Our target was a PaaI family thioesterase from Gammaproteobacteria: MAYELMQTGYHAMLNYQHRDWGKGFSTVTLQIEPKHLNLAGVLHGGVLSGLLDIVCAQSGIYFPDEQVIRRSVTLSLTTTFTGQCCEGLITASGKVRAQGRRIYSASGEVKDAQGNLLAFGEGTFRYRSQDPIPANK

We started from this minibinder: SFAAAEAAAREQLEVELRRFGVNFSDQQTTVLASIVAAYTVDDDLDEDERDEDFLFLISQQLKKYGAPDDDLVQAIFQIYKRLRQ

This is the structural model for those sequences.
Amino acid sequence: MAYELMQTGYHAMLNYQHRDWGKGFSTVTLQIEPKHLNLAGVLHGGVLSGLLDIVCAQSGIYFPDEQVIRRSVTLSLTTTFTGQCCEGLITASGKVRAQGRRIYSASGEVKDAQGNLLAFGEGTFRYRSQDPIPANK
Amino acid sequence: SFAAAEAAAREQLEVELRRFGVNFSDQQTTVLASIVAAYTVDDDLDEDERDEDFLFLISQQLKKYGAPDDDLVQAIFQIYKRLRQ
């Protein structure tokens, strides 16, 4: 399963859950835990930026028709913080906005359980030159 | 380097966007600069393929930002070509 390729290191440290992943989009959730909060007791901006990077990158790498993953690297990511929260389940969503042979751009949002926007951003990503990986493994 | 290309691209983009009367957010301008920089440093595609891919992707990005303008696409393309030299 393609999700298992993404369940190491930093992703495991954040402890987010995949919810939906298809061509051009990705959705994950994160249950807020104390390790995600800053000294003021609200969700850390770095967690929000990390979730945006994850869903934006993932939105452009899954090719279900071909059953492959084309891994990528982040070239640039922007984040705008629009809200705070300190508890509950948050949802991050990413969507491809433009896609070429080697480069794609994607946008993302992070919302709290009530649908309030916590952050949004956009990223630019480059496909790695390595061969695609089977998605159904 | 990507960072040097991105800074140079952003500087030239701000000039061109002003000339076209386009008021993109800082985030939108950063995304465009990152795209220009990515193609400026790319060595995976040959020149014709890279140019074609760039034109396609920038056109789609401008459309998503509500500014579909072939002249602006060409102006941004010229930024990329200059940075490649």

Every structure here is a computed model of target and binder together, and every outcome is a prediction from those models, with nothing measured.

The first round tried D44E, and predicted binding was essentially unchanged. In a binder loop, Asp44 had rested against the target's Arg102 and formed a salt bridge with it. The longer glutamate kept the contact without the bridge, apparently at little cost. The starting design remained our reference, the one to beat.

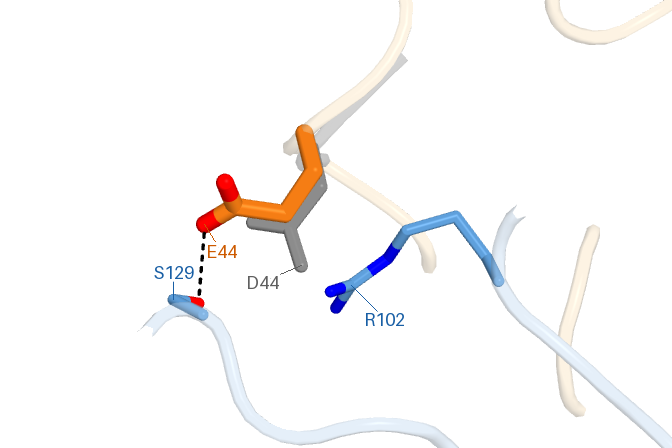
D44E beside the target's Arg102 and Ser129, with the old side chain gray, the new one orange and target residues blue. The close-ups each come from a single predicted structure, whose polar contacts are dashed; the discussion ignores those that don't recur across predictions.

Round two combined V31Y and L57F, and predicted affinity was far lower. Val31, on the binder's second helix, had touched the target's Glu122, while Leu57, on the third, lay against Ala98, Gln99 and Ile103. The variant could not be placed reliably. Either ring might have crowded the interface, and neither was kept.

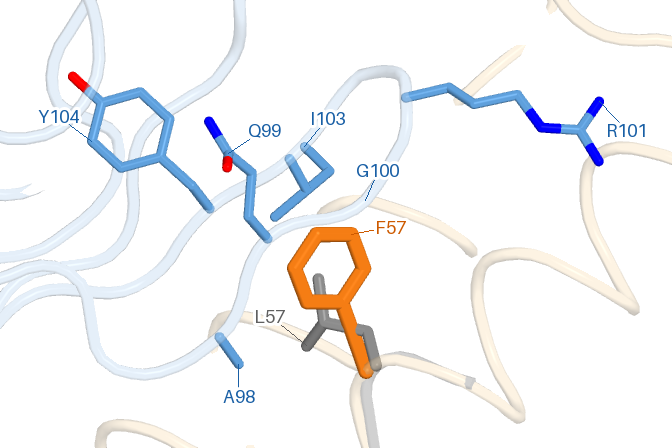
L57F laid onto the earlier design's pose, near the target's Ala98, Gln99 and Ile103.

With L45S and E49R in round three, predicted binding was weaker. The binder's Leu45 had leaned on the target's Arg102, and its Glu49 had paired with the target's Arg101. There was no trustworthy new pose, but lost nonpolar contact and repulsion between arginines were both plausible causes. The reference stood.

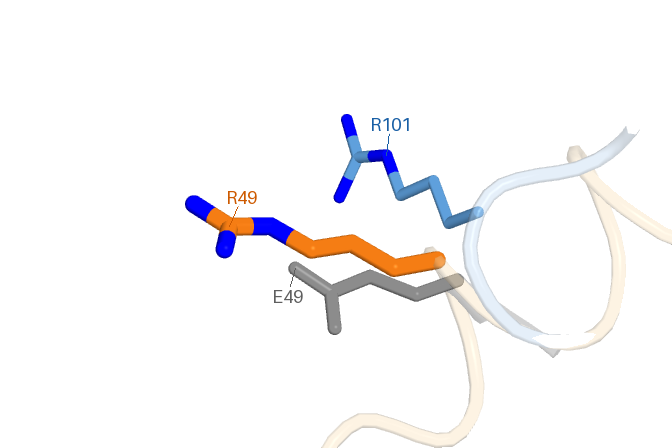
E49R beside the target's Arg101.

Round four paired S34T with D44E and gave higher predicted affinity. On the binder's second helix, Thr34 preserved serine's hydrogen bond to the target's Ser76 and its contact with Thr124, and added packing against Leu75 and Ser76. Glu44 still met the target's Arg102, although the binder's Glu49 lost its packing with Arg101. Since D44E alone had been neutral, threonine's extra methyl group probably supplied the gain. Both swaps entered the reference.

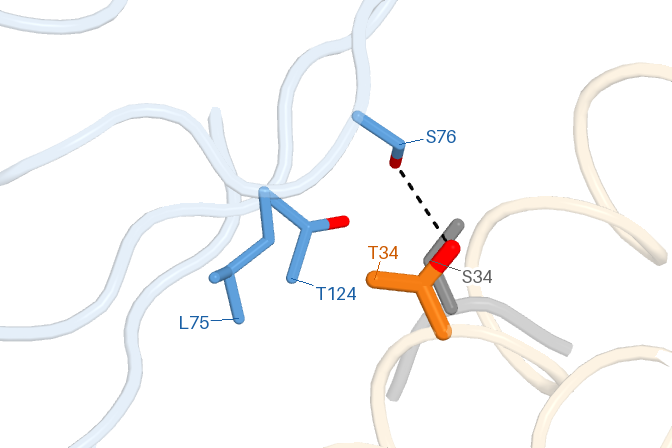
S34T among the target's Leu75, Ser76 and Thr124.

Next came D53E with L57F, which made predicted binding far weaker. The binder's Asp53 had nestled against Gly100 and Arg101 in a target loop, hydrogen bonding to the arginine's backbone. A longer acid might have spoiled that geometry, but with no dependable pose and Phe57 also present, its effect could not be separated out. Both were dropped.

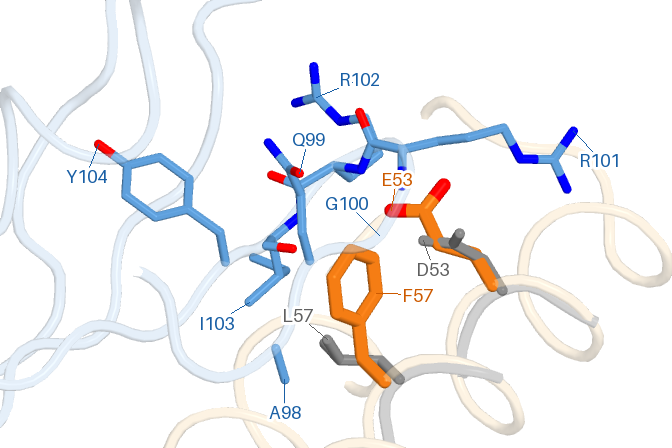
L57F and D53E laid onto the earlier design's pose, along target residues Ala98 through Tyr104.

Round six tested L57F alone, and predicted affinity fell far below that of the reference. This swap was therefore enough to cause a large loss. The modelled placement was again uncertain, but a reasonable inference was that the space by the target's Ala98, Gln99 and Ile103 accommodated leucine better than a broad, rigid ring. Leu57 stayed.

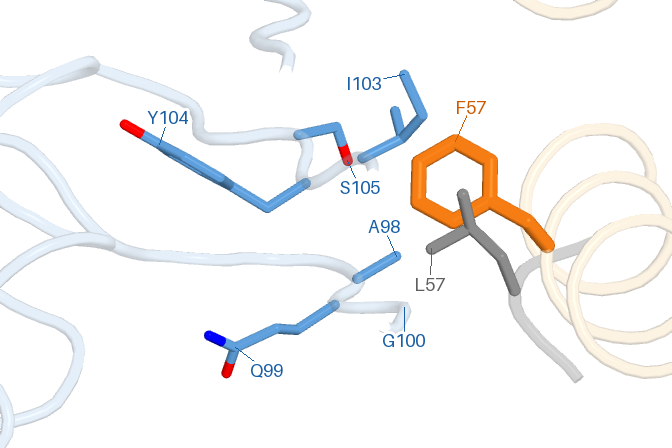
L57F with target residues including Ala98, Gln99, Ile103 and Ser105.

Y39F, in round seven, left predicted binding much weaker. Tyr39, on the binder's second helix, had lain against the target's Ile103, and removing just its hydroxyl left no convincing complex. That hydroxyl had shown no hydrogen bond to the target, so the contacts did not explain the loss. Tyrosine was retained.

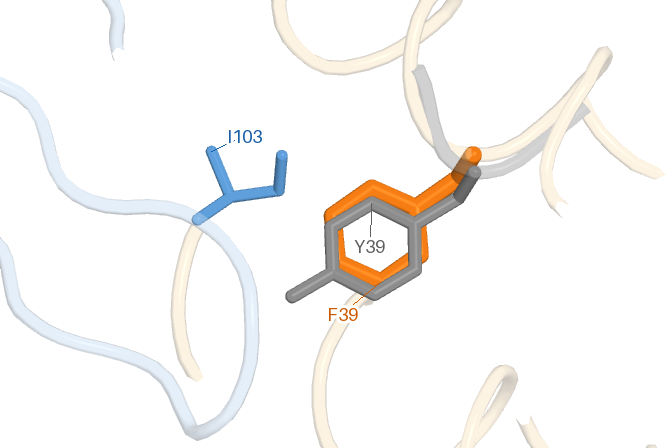
Y39F beside the target's Ile103.

One position earlier, round eight's A38F lowered predicted affinity. The binder's small Ala38 had touched the target's Ile103, and phenylalanine reached Leu75, Arg102 and Arg126 as well. Fitting the ring there may have introduced strain or shielded the arginines from water. Despite the wider contact, the swap was set aside.

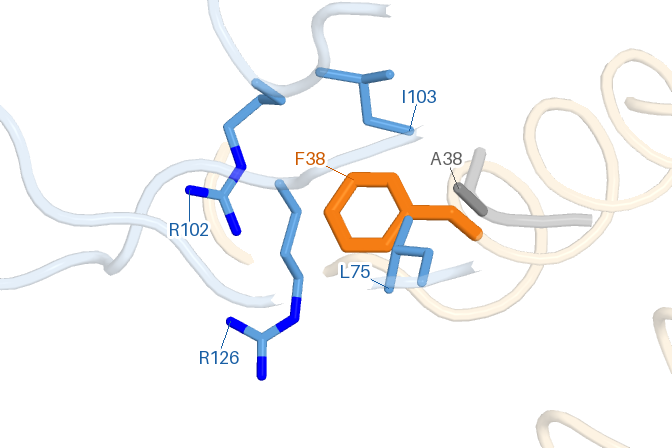
A38F among the target's Leu75, Arg102, Ile103 and Arg126.

Round nine tried Y39L, and predicted binding was weaker. Leucine still met the target's Ile103, but contacts shifted elsewhere. The binder's Glu44, Leu45 and Glu49 gained interactions with the target's Arg101 or Arg102, while its Gln60 lost hold of Ala98 and Gln99. Both replacements for Tyr39 lacked the hydroxyl, which perhaps helped support the binder's own shape, though why leucine cost less than phenylalanine was unclear. The reference held.

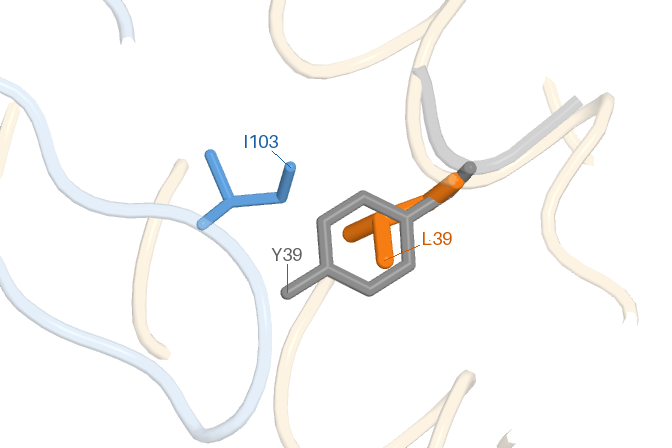
Y39L next to the target's Ile103.

For L45M in round ten, predicted affinity hardly moved. Methionine took over leucine's contact with the target's Arg102, whose salt bridge passed from the binder's Asp42 to Glu44. Either nonpolar side chain seemed able to lie along the arginine, with nearby acids trading roles. Leu45 was kept.

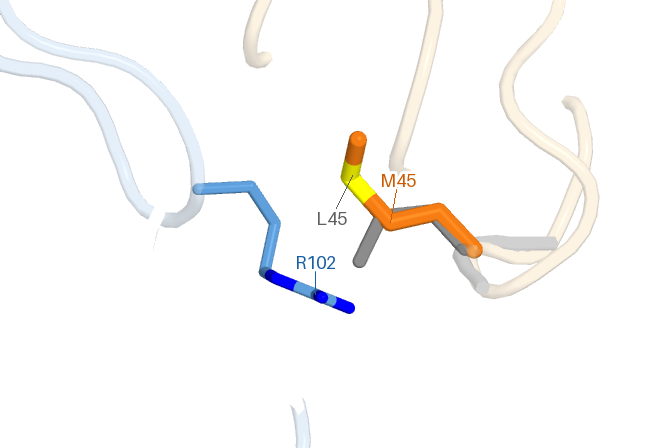
L45M beside the target's Arg102.

Round eleven brought F56N and stronger predicted binding. On the binder's third helix, both the old and new residues only grazed the target's Gln99, so direct contacts offered no explanation. A small polar side chain may simply have suited the edge of the interface better than a hydrophobic ring. This variant became the reference.

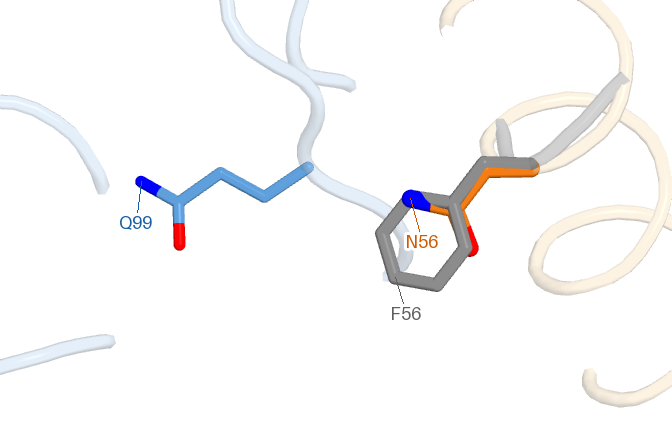
F56N near the target's Gln99.

A helical turn farther along, Q60S weakened predicted binding in round twelve. The binder's Gln60 had rested on the target's Ala98 and hydrogen bonded to the backbone of Gln99. Serine merely brushed the target's Arg97 and Ala98. Though also polar, it was probably too short to reach that backbone, and glutamine stayed.

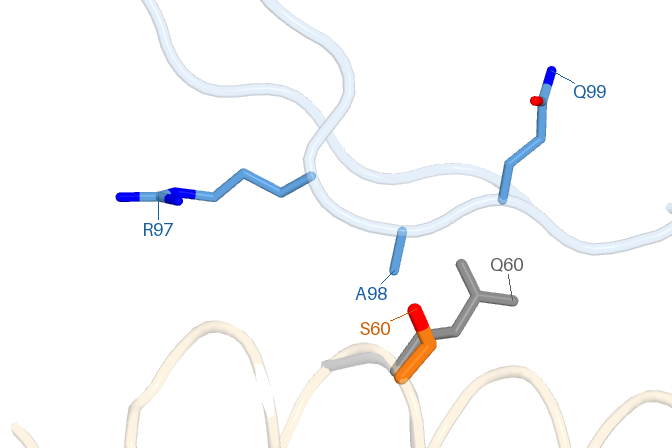
Q60S with the target's Arg97, Ala98 and Gln99.

In round thirteen the swap was K64Y, and predicted affinity was far higher. Lys64, on the binder's third helix, had sat against the target's Arg97, putting two positive residues together. Tyrosine maintained the contact, and likely helped by removing repulsion while offering a flat aromatic face to the arginine. Tyr64 was carried forward into the reference.

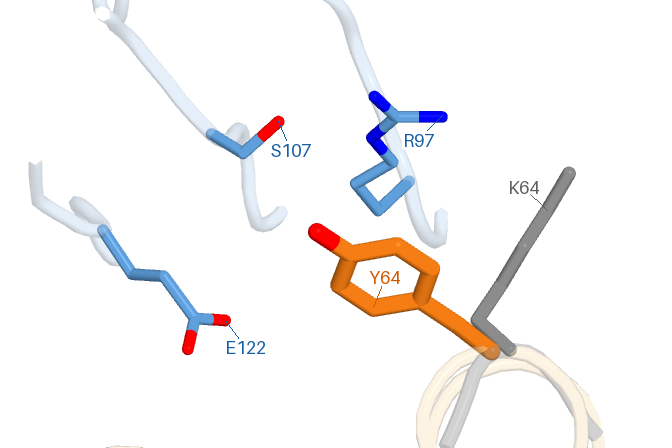
K64Y with the target's Arg97, Ser107 and Glu122.

Round fourteen joined E49R to L57M, and predicted binding stayed about level. Binder position 49 exchanged a salt bridge with the target's Arg101 for a close approach of like charges. Met57 retained leucine's contacts and extended to the target's Tyr104 and Ser105, its flexible chain apparently fitting where a ring had not. The swaps may each have been mild or may have offset one another. Neither was adopted.

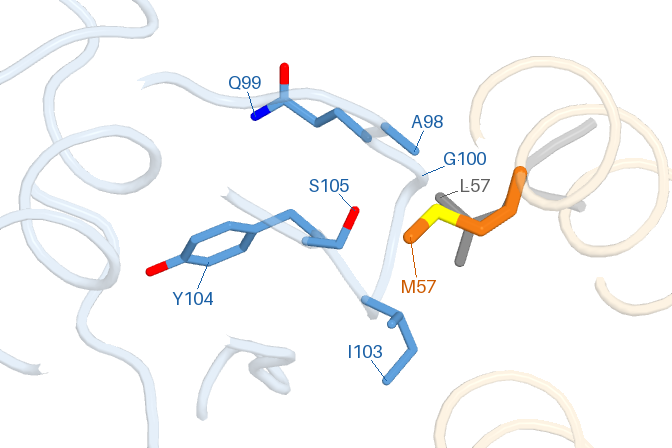
L57M with target residues including Ala98, Gln99, Ile103, Tyr104 and Ser105.

Y64E followed in round fifteen, with lower predicted affinity. The binder's new glutamate touched the target's Arg97 and even formed a salt bridge with it. This suggested that tyrosine offered more than relief from repulsion, perhaps broader packing and a smaller cost for shedding water. Tyr64 remained.

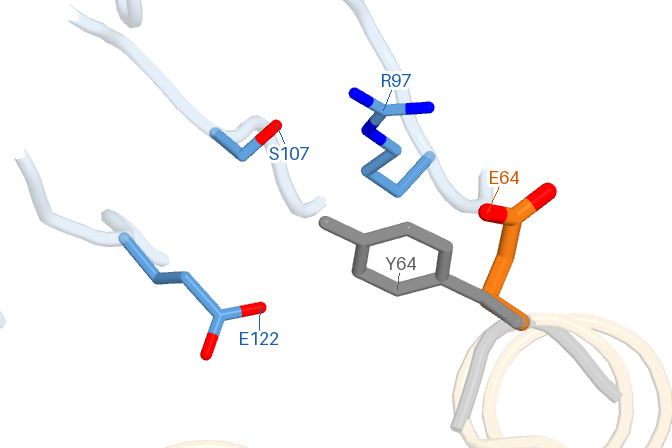
Y64E with the target's Arg97, Ser107 and Glu122.

Round sixteen tried E49D, which made no appreciable difference to predicted binding. The binder's shorter acid preserved the salt bridge to the target's Arg101 and added some packing against it. Side-chain length seemed to matter little here, and the reference was unchanged.

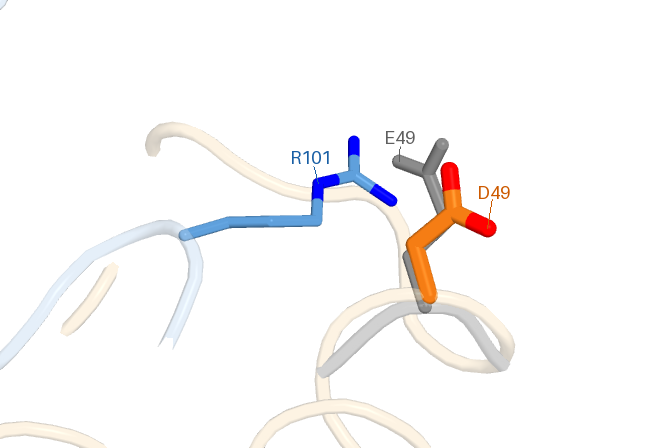
E49D beside the target's Arg101.

The best design overall came from round thirteen. It carried S34T, D44E, F56N and K64Y, with a confidently modelled interface and far stronger predicted binding than the start.

Its sequence was: SFAAAEAAAREQLEVELRRFGVNFSDQQTTVLATIVAAYTVDDELDEDERDEDFLNLISQQLKYYGAPDDDLVQAIFQIYKRLRQ

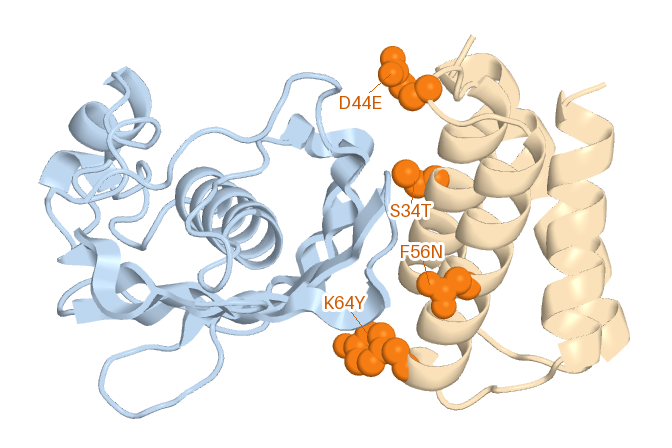
The whole final complex, with the target pale blue, the binder pale orange and side chains that differ from the start as orange spheres.

So what did this target want from a binder? Along the binder's second helix, the predictions favored threonine at 34, combining packing with a hydrogen bond to the target's Ser76, and a small Ala38 and an intact Tyr39 against the target's Ile103. Acids at binder positions 42, 44, 49, 52 and 53, together with a nonpolar residue at 45, surrounded the target's Arg101 and Arg102, and either acid served at 44 and 49.

On the third helix, they favored asparagine over phenylalanine at 56, leucine or possibly methionine at 57, a glutamine at 60 long enough to reach the target's backbone, and especially tyrosine at 64 against the target's Arg97. The binder's Gln61 and Tyr65, never varied, supplied hydrogen bonds to the target's Ser105 and Glu122.

The predictions argued against phenylalanine at binder positions 38 and 57, replacing Tyr39, shortening Gln60, combining Ser45 with Arg49, and placing lysine or glutamate at 64. An extra contact or salt bridge was no guarantee of higher predicted affinity when the side chain's size or chemistry seemed a poor match for its place.